The starting design is a nanobody with no settled place on its target: modeling finds no reliable way for the two to sit together. The target is a protein from Pseudomonadota annotated as an MHC class I antigen, and the sequence here may be just one domain of it.

Target: MAHTNKVIHSVNLDGDFVCVDIFQRPDGTFGFDEFRRDPEDGRGWYSIGHYGSQVFADAESAILEARNSIGWFQDKQG

Starting nanobody: DVQLQASGGGSVQAGGSLRLSCVASQNILDFYFMGWYRQVPGSQRERVALIIDDFIDYAGSVEGRFTISRDNAKNSIYLQMNNLKPEDSAVYYCRALYNTVYWGQGTQVTVSS

Modelled complex:
């Protein structure tokens, strides 16, 4: 699947059905979001965190805010 | 406690090269990111280079001249600085995010005309 955003860092929760992506947009800004997939549903990945509208000037800021927003992401090492 | 030790600074003529090293006290695979920052007296620290997994980002002023790299076996990151200019003179710091942000002690880079 082609993305307009570039995923620069991704961490999966056990079972590979939930992830957090840190991504760079075409305009050079950064963001993050939490996604889920249901393989039996056939719909691919969809946002469950709804953080994707936040805009960060650099990747460091996006990662720090993702850690503050998503508890299980803070517990994982990237 | 994370400790970061930066080294490799020194004096060089314009056009020259230096290689900075930053050694961490623990496995750098545990960090969310590492990077290099620099500071001229009286100014805020500015980002020079950042590495996150395979993603690398450089400040525009150094792109094409500086290269950040990582050696996991040595718990180290490096900054290869080529074609140095007087405006690159600064104290250079390494930075890492683990449970919080950590800074190394600075290493002075001085580029003379």
């Amino acid at each position: 699947m082609a993305h307009t955003n570039k995923v620069i860092h991704s961490v999966n929760l056990d079972g590979d059905f939930v992830c957090v992506d840190i991504f760079q947009r075409p305009d050079g800004t950064f963001g993050f979001d939490e996604f889920r997939r249901d393989p039996e549903d056939g719909r691919g990945w969809y946002s469950i965190g709804h953080y994707g509208s936040q805009v960060f000037a650099d990747a460091e800021s996006a990662i720090l805010e993702a850690r503050n927003s998503i508890g299980w992401f803070q517990d994982k090492q990237g | 406690d994370v400790q970061l030790q930066a080294s490799g600074g020194g004096s060089v003529q314009a056009g020259g090269s230096l290689r900075l090293s930053c050694v961490a006290s623990q496995n750098i695979l545990d960090f969310y990111f590492m990077g290099w920052y620099r500071q001229v007296p009286g100014s805020q620290r500015e980002r020079v280079a950042l590495i996150i997994d395979d993603f690398i980002d450089y400040a525009g002023s150094v792109e094409g001249r500086f290269t950040i790299s990582r050696d996991n076996a040595k718990n180290s990151i490096y900054l290869q600085m080529n074609n140095l200019k007087p405006e690159d003179s600064a104290v250079y710091y390494c930075r890492a995010l683990y449970n919080t942000v950590y800074w190394g002690q600075g290493t002075q880079v001085t580029v003379s005309s």

All structures here are computed, so every effect on binding is a prediction rather than a measurement. Residues are numbered sequentially along each chain, without an antibody numbering scheme.

Q: The first round tries I52Q in the binder's CDR2 loop, where Ile52 has no contacts we can trust. What does a polar side chain do here?

A: The swap is expected to hurt. The nanobody still has no dependable pose, so contacts cannot explain the result. The starting design remains the running best.

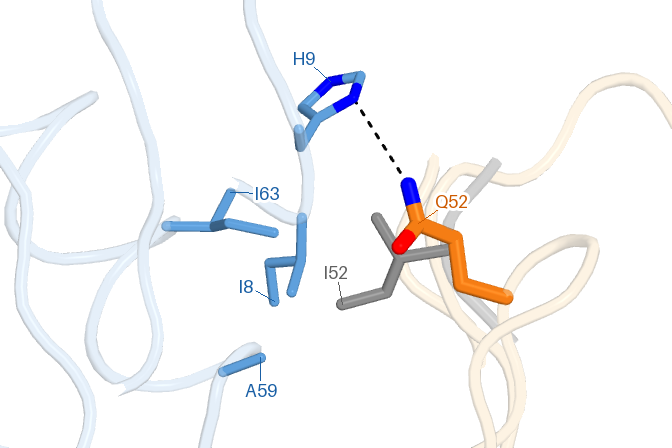
The I52Q swap near target Ile8, His9, Ala59 and Ile63, with the old side chain in gray, the new one in orange and target residues in blue. Only one of the repeated predictions is pictured each time, with dashes for its possible hydrogen bonds; the text follows the consensus of the predictions, so the two can differ.

Q: The binder's Tyr32, in CDR1, also has no established partners. How does Y32D fare?

A: Predicted affinity is higher, and a pose emerges. Asp32 hydrogen-bonds to the target's His9, rests against His9 and Phe73, and forms salt bridges with Arg67 and Lys76. A smaller, polar side chain probably fits among these residues more easily than a ring. The running best now carries Y32D.

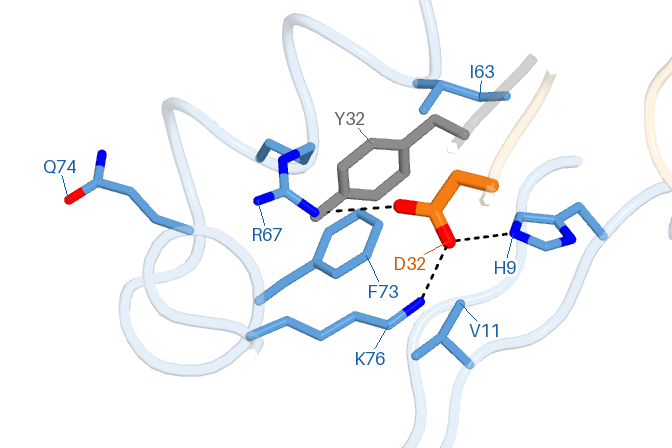
Y32D with target His9, Arg67, Phe73 and Lys76.

Q: In CDR3, the binder's Tyr98 hydrogen-bonds through its backbone to the target's Arg67. It also touches target Gly78 and hydrogen-bonds to that residue's backbone. What happens when Y98F removes the hydroxyl?

A: Predicted affinity is about the same. Phe98 keeps the backbone bond to Arg67 and loses the Gly78 contacts, which apparently contribute little. Tyr98 stays.

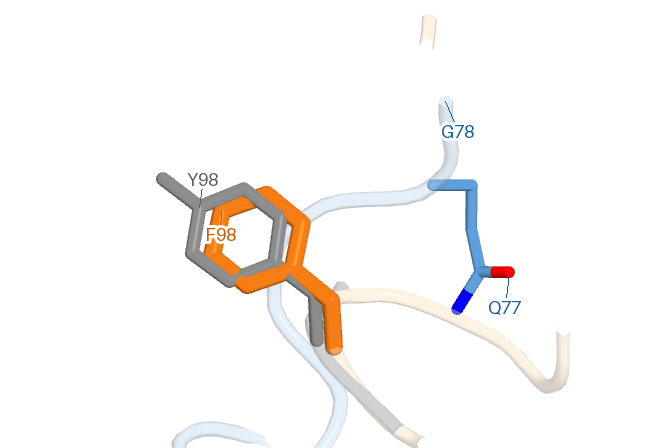
Y98F beside target Gln77 and Gly78.

Q: The binder's Asp32 holds salt bridges to target Arg67 and Lys76, along with contacts to His9 and Phe73. What comes of giving up its charge with D32T?

A: The swap is predicted to stabilize the complex greatly. Thr32 nestles against the target's His9, Ile63 and Gly78, and hydrogen-bonds to Arg67 and the backbones of Gln77 and Gly78. Elsewhere, the binder's Phe55 gains contact with target Gln24.

Threonine offers a methyl group for packing and a hydroxyl for hydrogen bonding, a combination that seems to suit this partly nonpolar spot better than a charge does. Thr32 replaces Asp32 in the running best.

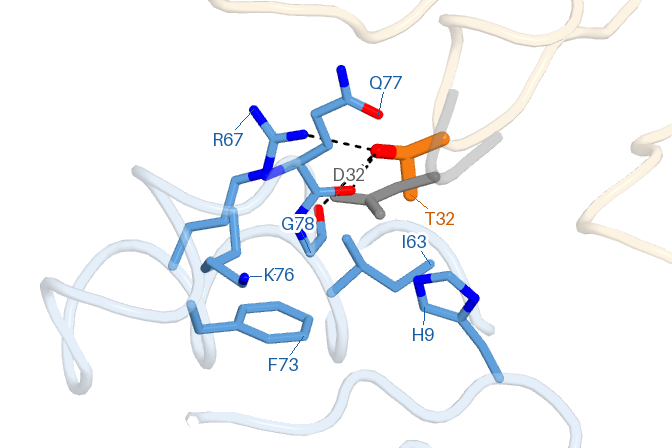
D32T among target His9, Ile63, Arg67, Lys76, Gln77 and Gly78.

Q: With Thr32 in place, the binder's Tyr98 engages the target only through its backbone bond to Arg67. Does Y98F play out differently in this setting?

A: Again, no real change in binding is predicted. Phe98 makes the same bond, as one might expect of an interaction that does not involve the side chain. The running best keeps its tyrosine.

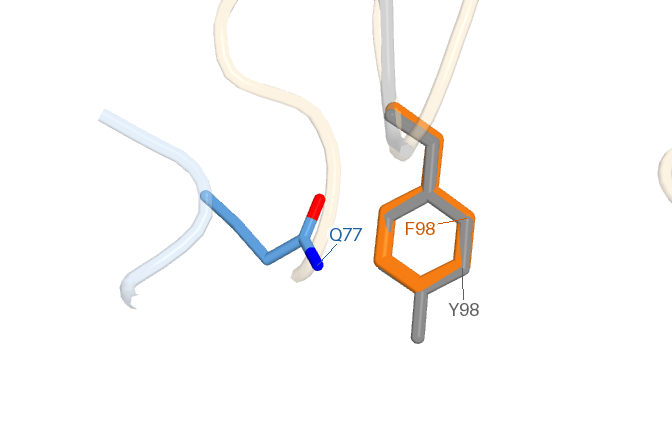
Y98F near target Gln77.

Q: Next door in CDR3, the binder's Leu97 lies against Leu64 and Arg67 on a target helix. What does the shorter side chain of L97V do?

A: It is predicted to destabilize the complex. Val97 only grazes Arg67 and no longer reaches Leu64. The binder's Leu29 gains a backbone hydrogen bond to target Gln77, but Thr32 loses its packing against His9. Valine is probably too short to cover the helix surface, and Leu97 is retained.

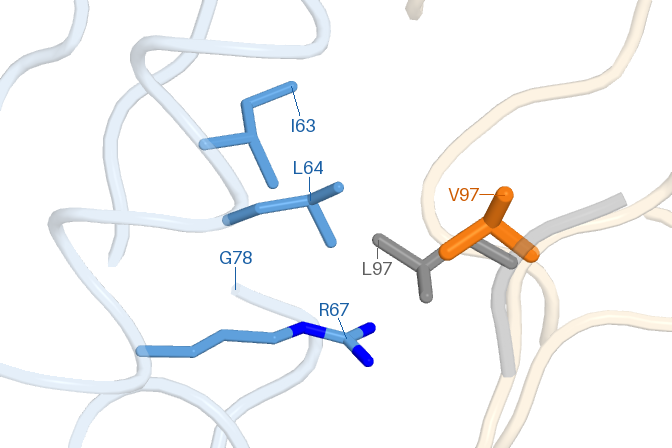
L97V facing target Ile63, Leu64 and Arg67.

Q: The binder's Thr32 touches target His9, Ile63 and Gly78 and hydrogen-bonds to Arg67 and the backbone of the Gln77–Gly78 loop. How does an aromatic ring compare, in T32F?

A: Predicted affinity is far lower, and the nanobody no longer has a reliable pose. Phenylalanine is much bulkier and has no hydroxyl, so crowding and lost hydrogen bonds are both plausible causes. The swap is dropped.

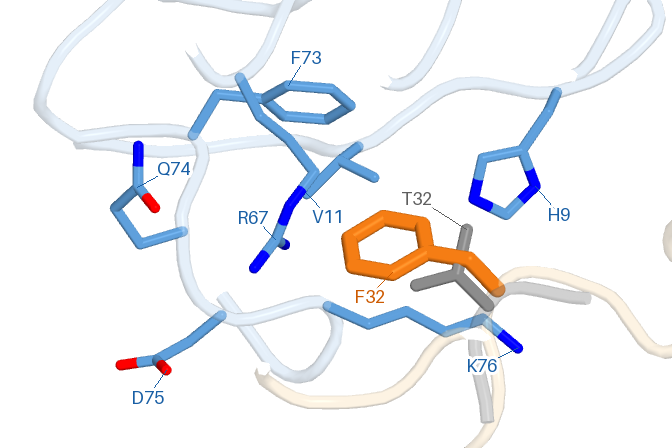
T32F with target His9, Val11, Arg67 and Phe73.

Q: In CDR2, the binder's Asp53 hydrogen-bonds to His9 on a target strand. What follows when D53G removes the side chain altogether?

A: The swap is expected to make little difference. Gly53 has no consistent contact with the target, which suggests the bond to His9 is dispensable. An exposed hydrogen bond often adds little because water can take its place. The running best is unchanged.

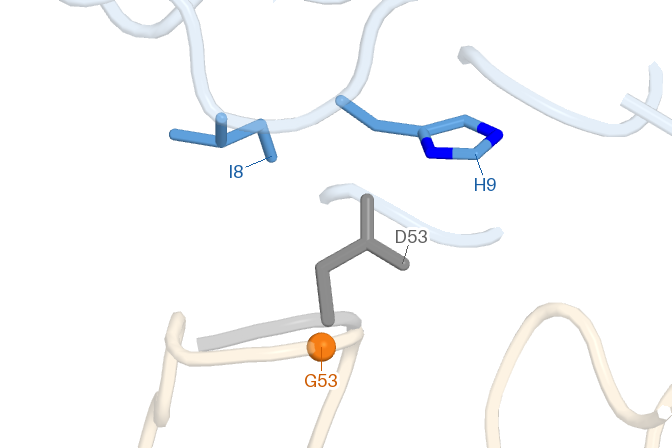
D53G next to target Ile8 and His9.

Q: Also in CDR2, the binder's Phe55 sits against the target's strand residues Ile8, Gln24 and Phe30. What is the effect of F55L, which is still hydrophobic but has no ring?

A: This one is expected to hurt badly. Leu55 reaches only Ile8, leaving Gln24 and Phe30 untouched. The patch seems to need a broad side chain to span it, so Phe55 stays.

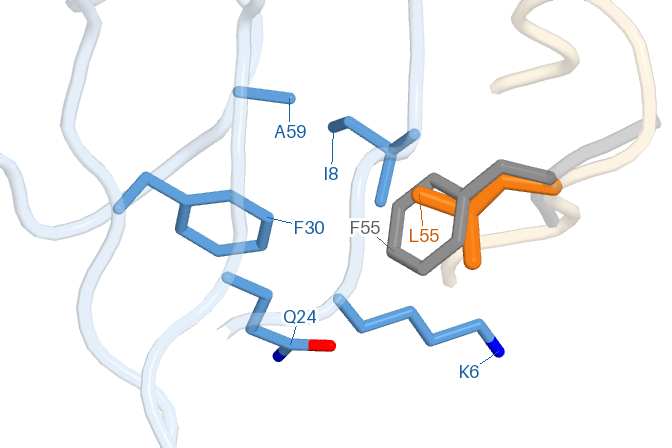
F55L against target Ile8, Gln24 and Phe30.

Q: Starting from the same Phe55 and its contacts with target Ile8, Gln24 and Phe30, what does the larger ring system of F55W do?

A: It is expected to help. Trp55 keeps Ile8 and Phe30 and trades Gln24 for Ala59 on the helix, while the binder's Leu50 comes into contact with target Glu60. The indole likely covers more nonpolar surface, bridging strands and helix. F55W joins Thr32 in the running best.

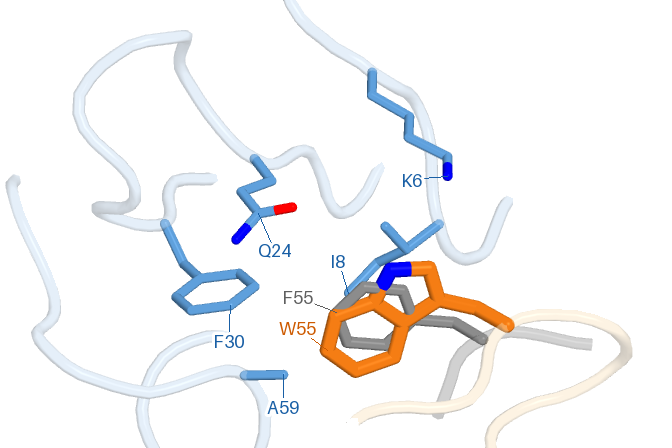
F55W with target Ile8, Gln24, Phe30 and Ala59.

Q: The binder's Leu97 still rests on target Leu64 and Arg67. How does a larger side chain fare there, in L97F?

A: Predicted affinity falls sharply. Phe97 touches the same residues, and the binder's Val101 even gains contact with Leu64. But Thr32 loses its hydrogen bonds to target Arg67 and the Gln77 backbone, and Leu50 comes away from Glu60. The ring may shift the nanobody enough to disturb contacts elsewhere. Leucine stays.

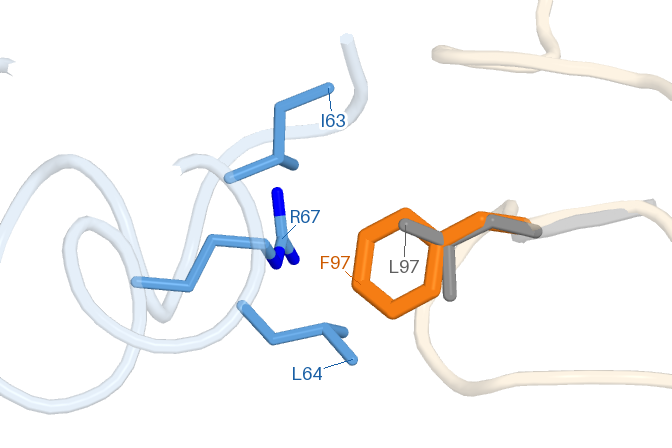
L97F beside target Ile63, Leu64 and Arg67.

Q: What about L97K, which puts a flexible, positively charged side chain where the binder's leucine meets target Leu64 and Arg67?

A: The swap is predicted to destabilize the complex severely, and no trustworthy pose remains. A positive charge is probably unwelcome between a hydrophobic leucine and an arginine of like charge, though without a pose this is only an inference. The running best stands.

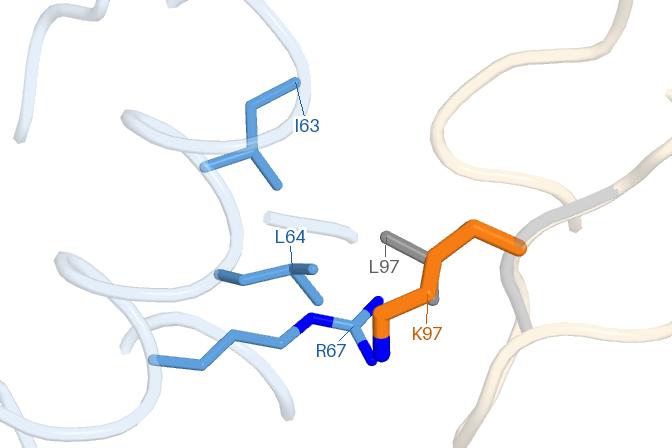
L97K laid onto the earlier design's pose, with target Ile63, Leu64 and Arg67.

Q: Back in CDR1, Thr32 contacts the target's His9, Ile63, Arg67, Gln77 and Gly78. What happens when T32Y restores the original tyrosine, now alongside Trp55?

A: Predicted affinity is much lower, although a pose survives. Tyr32 lies against target Ile63, Arg67, Phe73 and Gln77 and hydrogen-bonds to the backbone of Phe73. The binder's Asp53 gains packing on His9, and Asn99 gains a backbone bond to Arg67.

These additions evidently fail to replace threonine's hydrogen bonds and its fit against His9 and Gly78. As with phenylalanine, the ring is probably too large. Thr32 is kept.

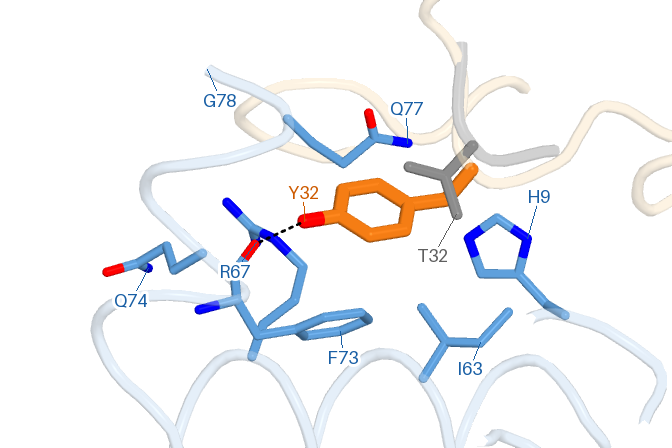
T32Y among target His9, Ile63, Arg67, Phe73, Gln77 and Gly78.

Q: From the same Thr32, tucked against target His9 and Ile63 and bonded to Arg67 and the loop backbone, how does T32D do in the presence of Trp55?

A: It is expected to hurt a great deal. Asp32 recovers its salt bridges to target Arg67 and Lys76, its hydrogen bond to His9 and its contact with Phe73, and the binder's Asn99 adds a backbone bond to Arg67. Gone are the contacts with Ile63, Gln77 and Gly78. The salt bridges may not repay the cost of pulling a charge out of water, and the running best keeps threonine.

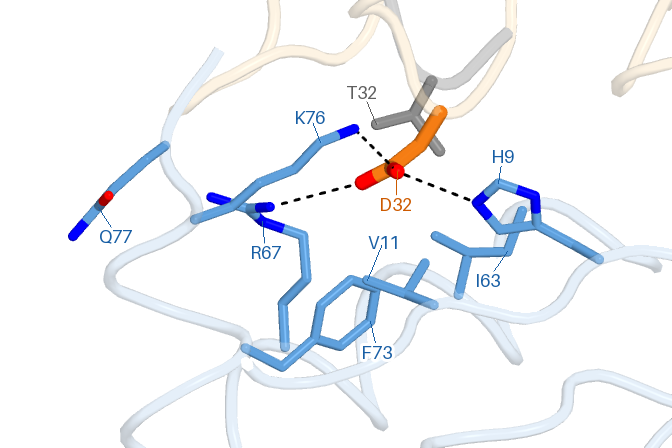
T32D with target His9, Ile63, Arg67, Phe73 and Lys76.

Q: The binder's Asp53 still hydrogen-bonds to target His9. What does a hydrophobic replacement, D53L, bring?

A: The complex is predicted to be far less stable. Leu53 finds no steady partner, while the binder's Thr32 loses its packing on His9 and Leu50 loses Glu60. Glycine was tolerated here, albeit before Trp55 arrived, so the missing hydrogen bond is unlikely to be the whole cause. Leucine's nonpolar bulk may unsettle the loop or the pose. Asp53 remains.

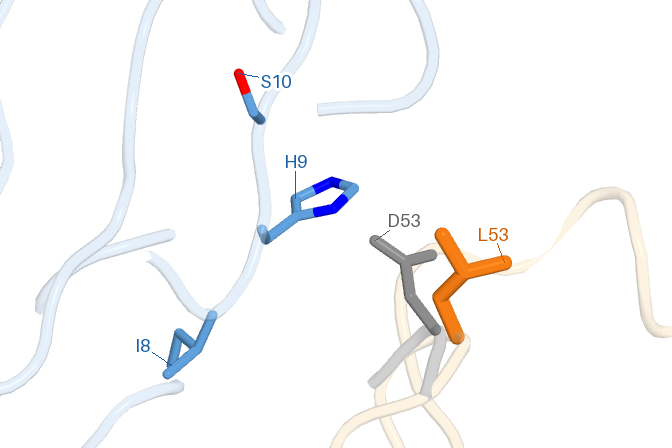
D53L near target Ile8, His9 and Ser10.

Q: The binder's Leu97 continues to cover target Leu64 and Arg67. Does the presence of Trp55 change the answer for L97V?

A: Predicted affinity is lower again, this time by a wide margin. Val97 merely brushes target Glu60 and Arg67, and the binder's Leu50 loses its contact with Glu60. Valine once more seems too short to reach Leu64, and the swap is discarded.

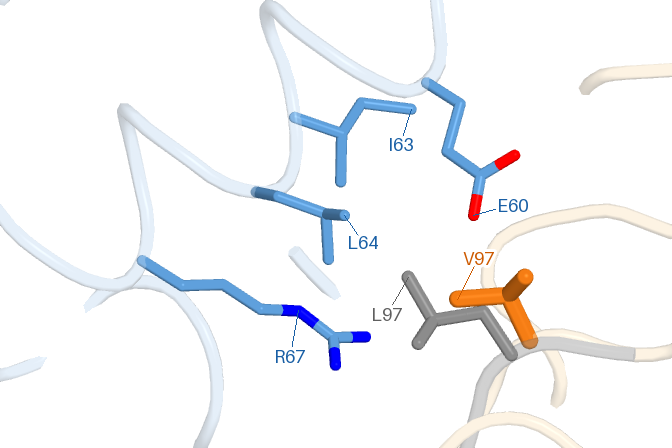
L97V facing target Glu60, Ile63, Leu64 and Arg67.

The best design overall carries Y32T, reached by way of aspartate, and F55W. Its predicted affinity is far higher than that of the start, though the modeled interface is only moderately certain.

Final nanobody: DVQLQASGGGSVQAGGSLRLSCVASQNILDFTFMGWYRQVPGSQRERVALIIDDWIDYAGSVEGRFTISRDNAKNSIYLQMNNLKPEDSAVYYCRALYNTVYWGQGTQVTVSS

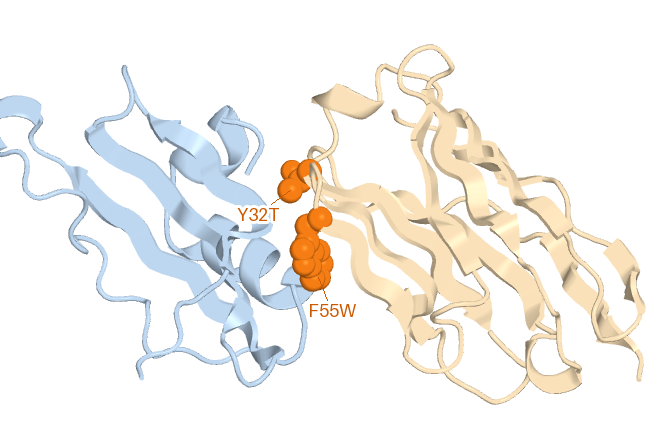
The whole final complex, with the target in pale blue, the binder in pale orange and the side chains that differ from the start as orange spheres.

For this target, the predictions favor a close fit at binder positions 32, 55 and 97. Position 32 does best with small, neutral threonine, which packs against target His9 and Ile63 while hydrogen-bonding to Arg67 and the Gln77–Gly78 backbone. Position 55 favors a broad aromatic side chain over target Ile8, Phe30 and Ala59, with tryptophan ahead of phenylalanine. Position 97 favors medium-sized, hydrophobic leucine against target Leu64 and Arg67.

In support, the binder's Phe33 packs on target Glu60 and Ile63, framework Tyr37 hydrogen-bonds to Glu60, Leu50 touches Glu60, and Ile52 touches His9. Binder Tyr98 and Asn99 make backbone bonds to target Arg67 and Gln74, respectively. Of these, positions 33, 37, 50 and 99 are untested, and glutamine at 52 fared worse only before a pose existed. Phenylalanine at 98 and glycine at 53 appear tolerated.

The predictions argue against aromatic rings or aspartate in place of Thr32, against leucine at 53 or 55, and against shrinking, enlarging or adding a positive charge to the side chain at 97.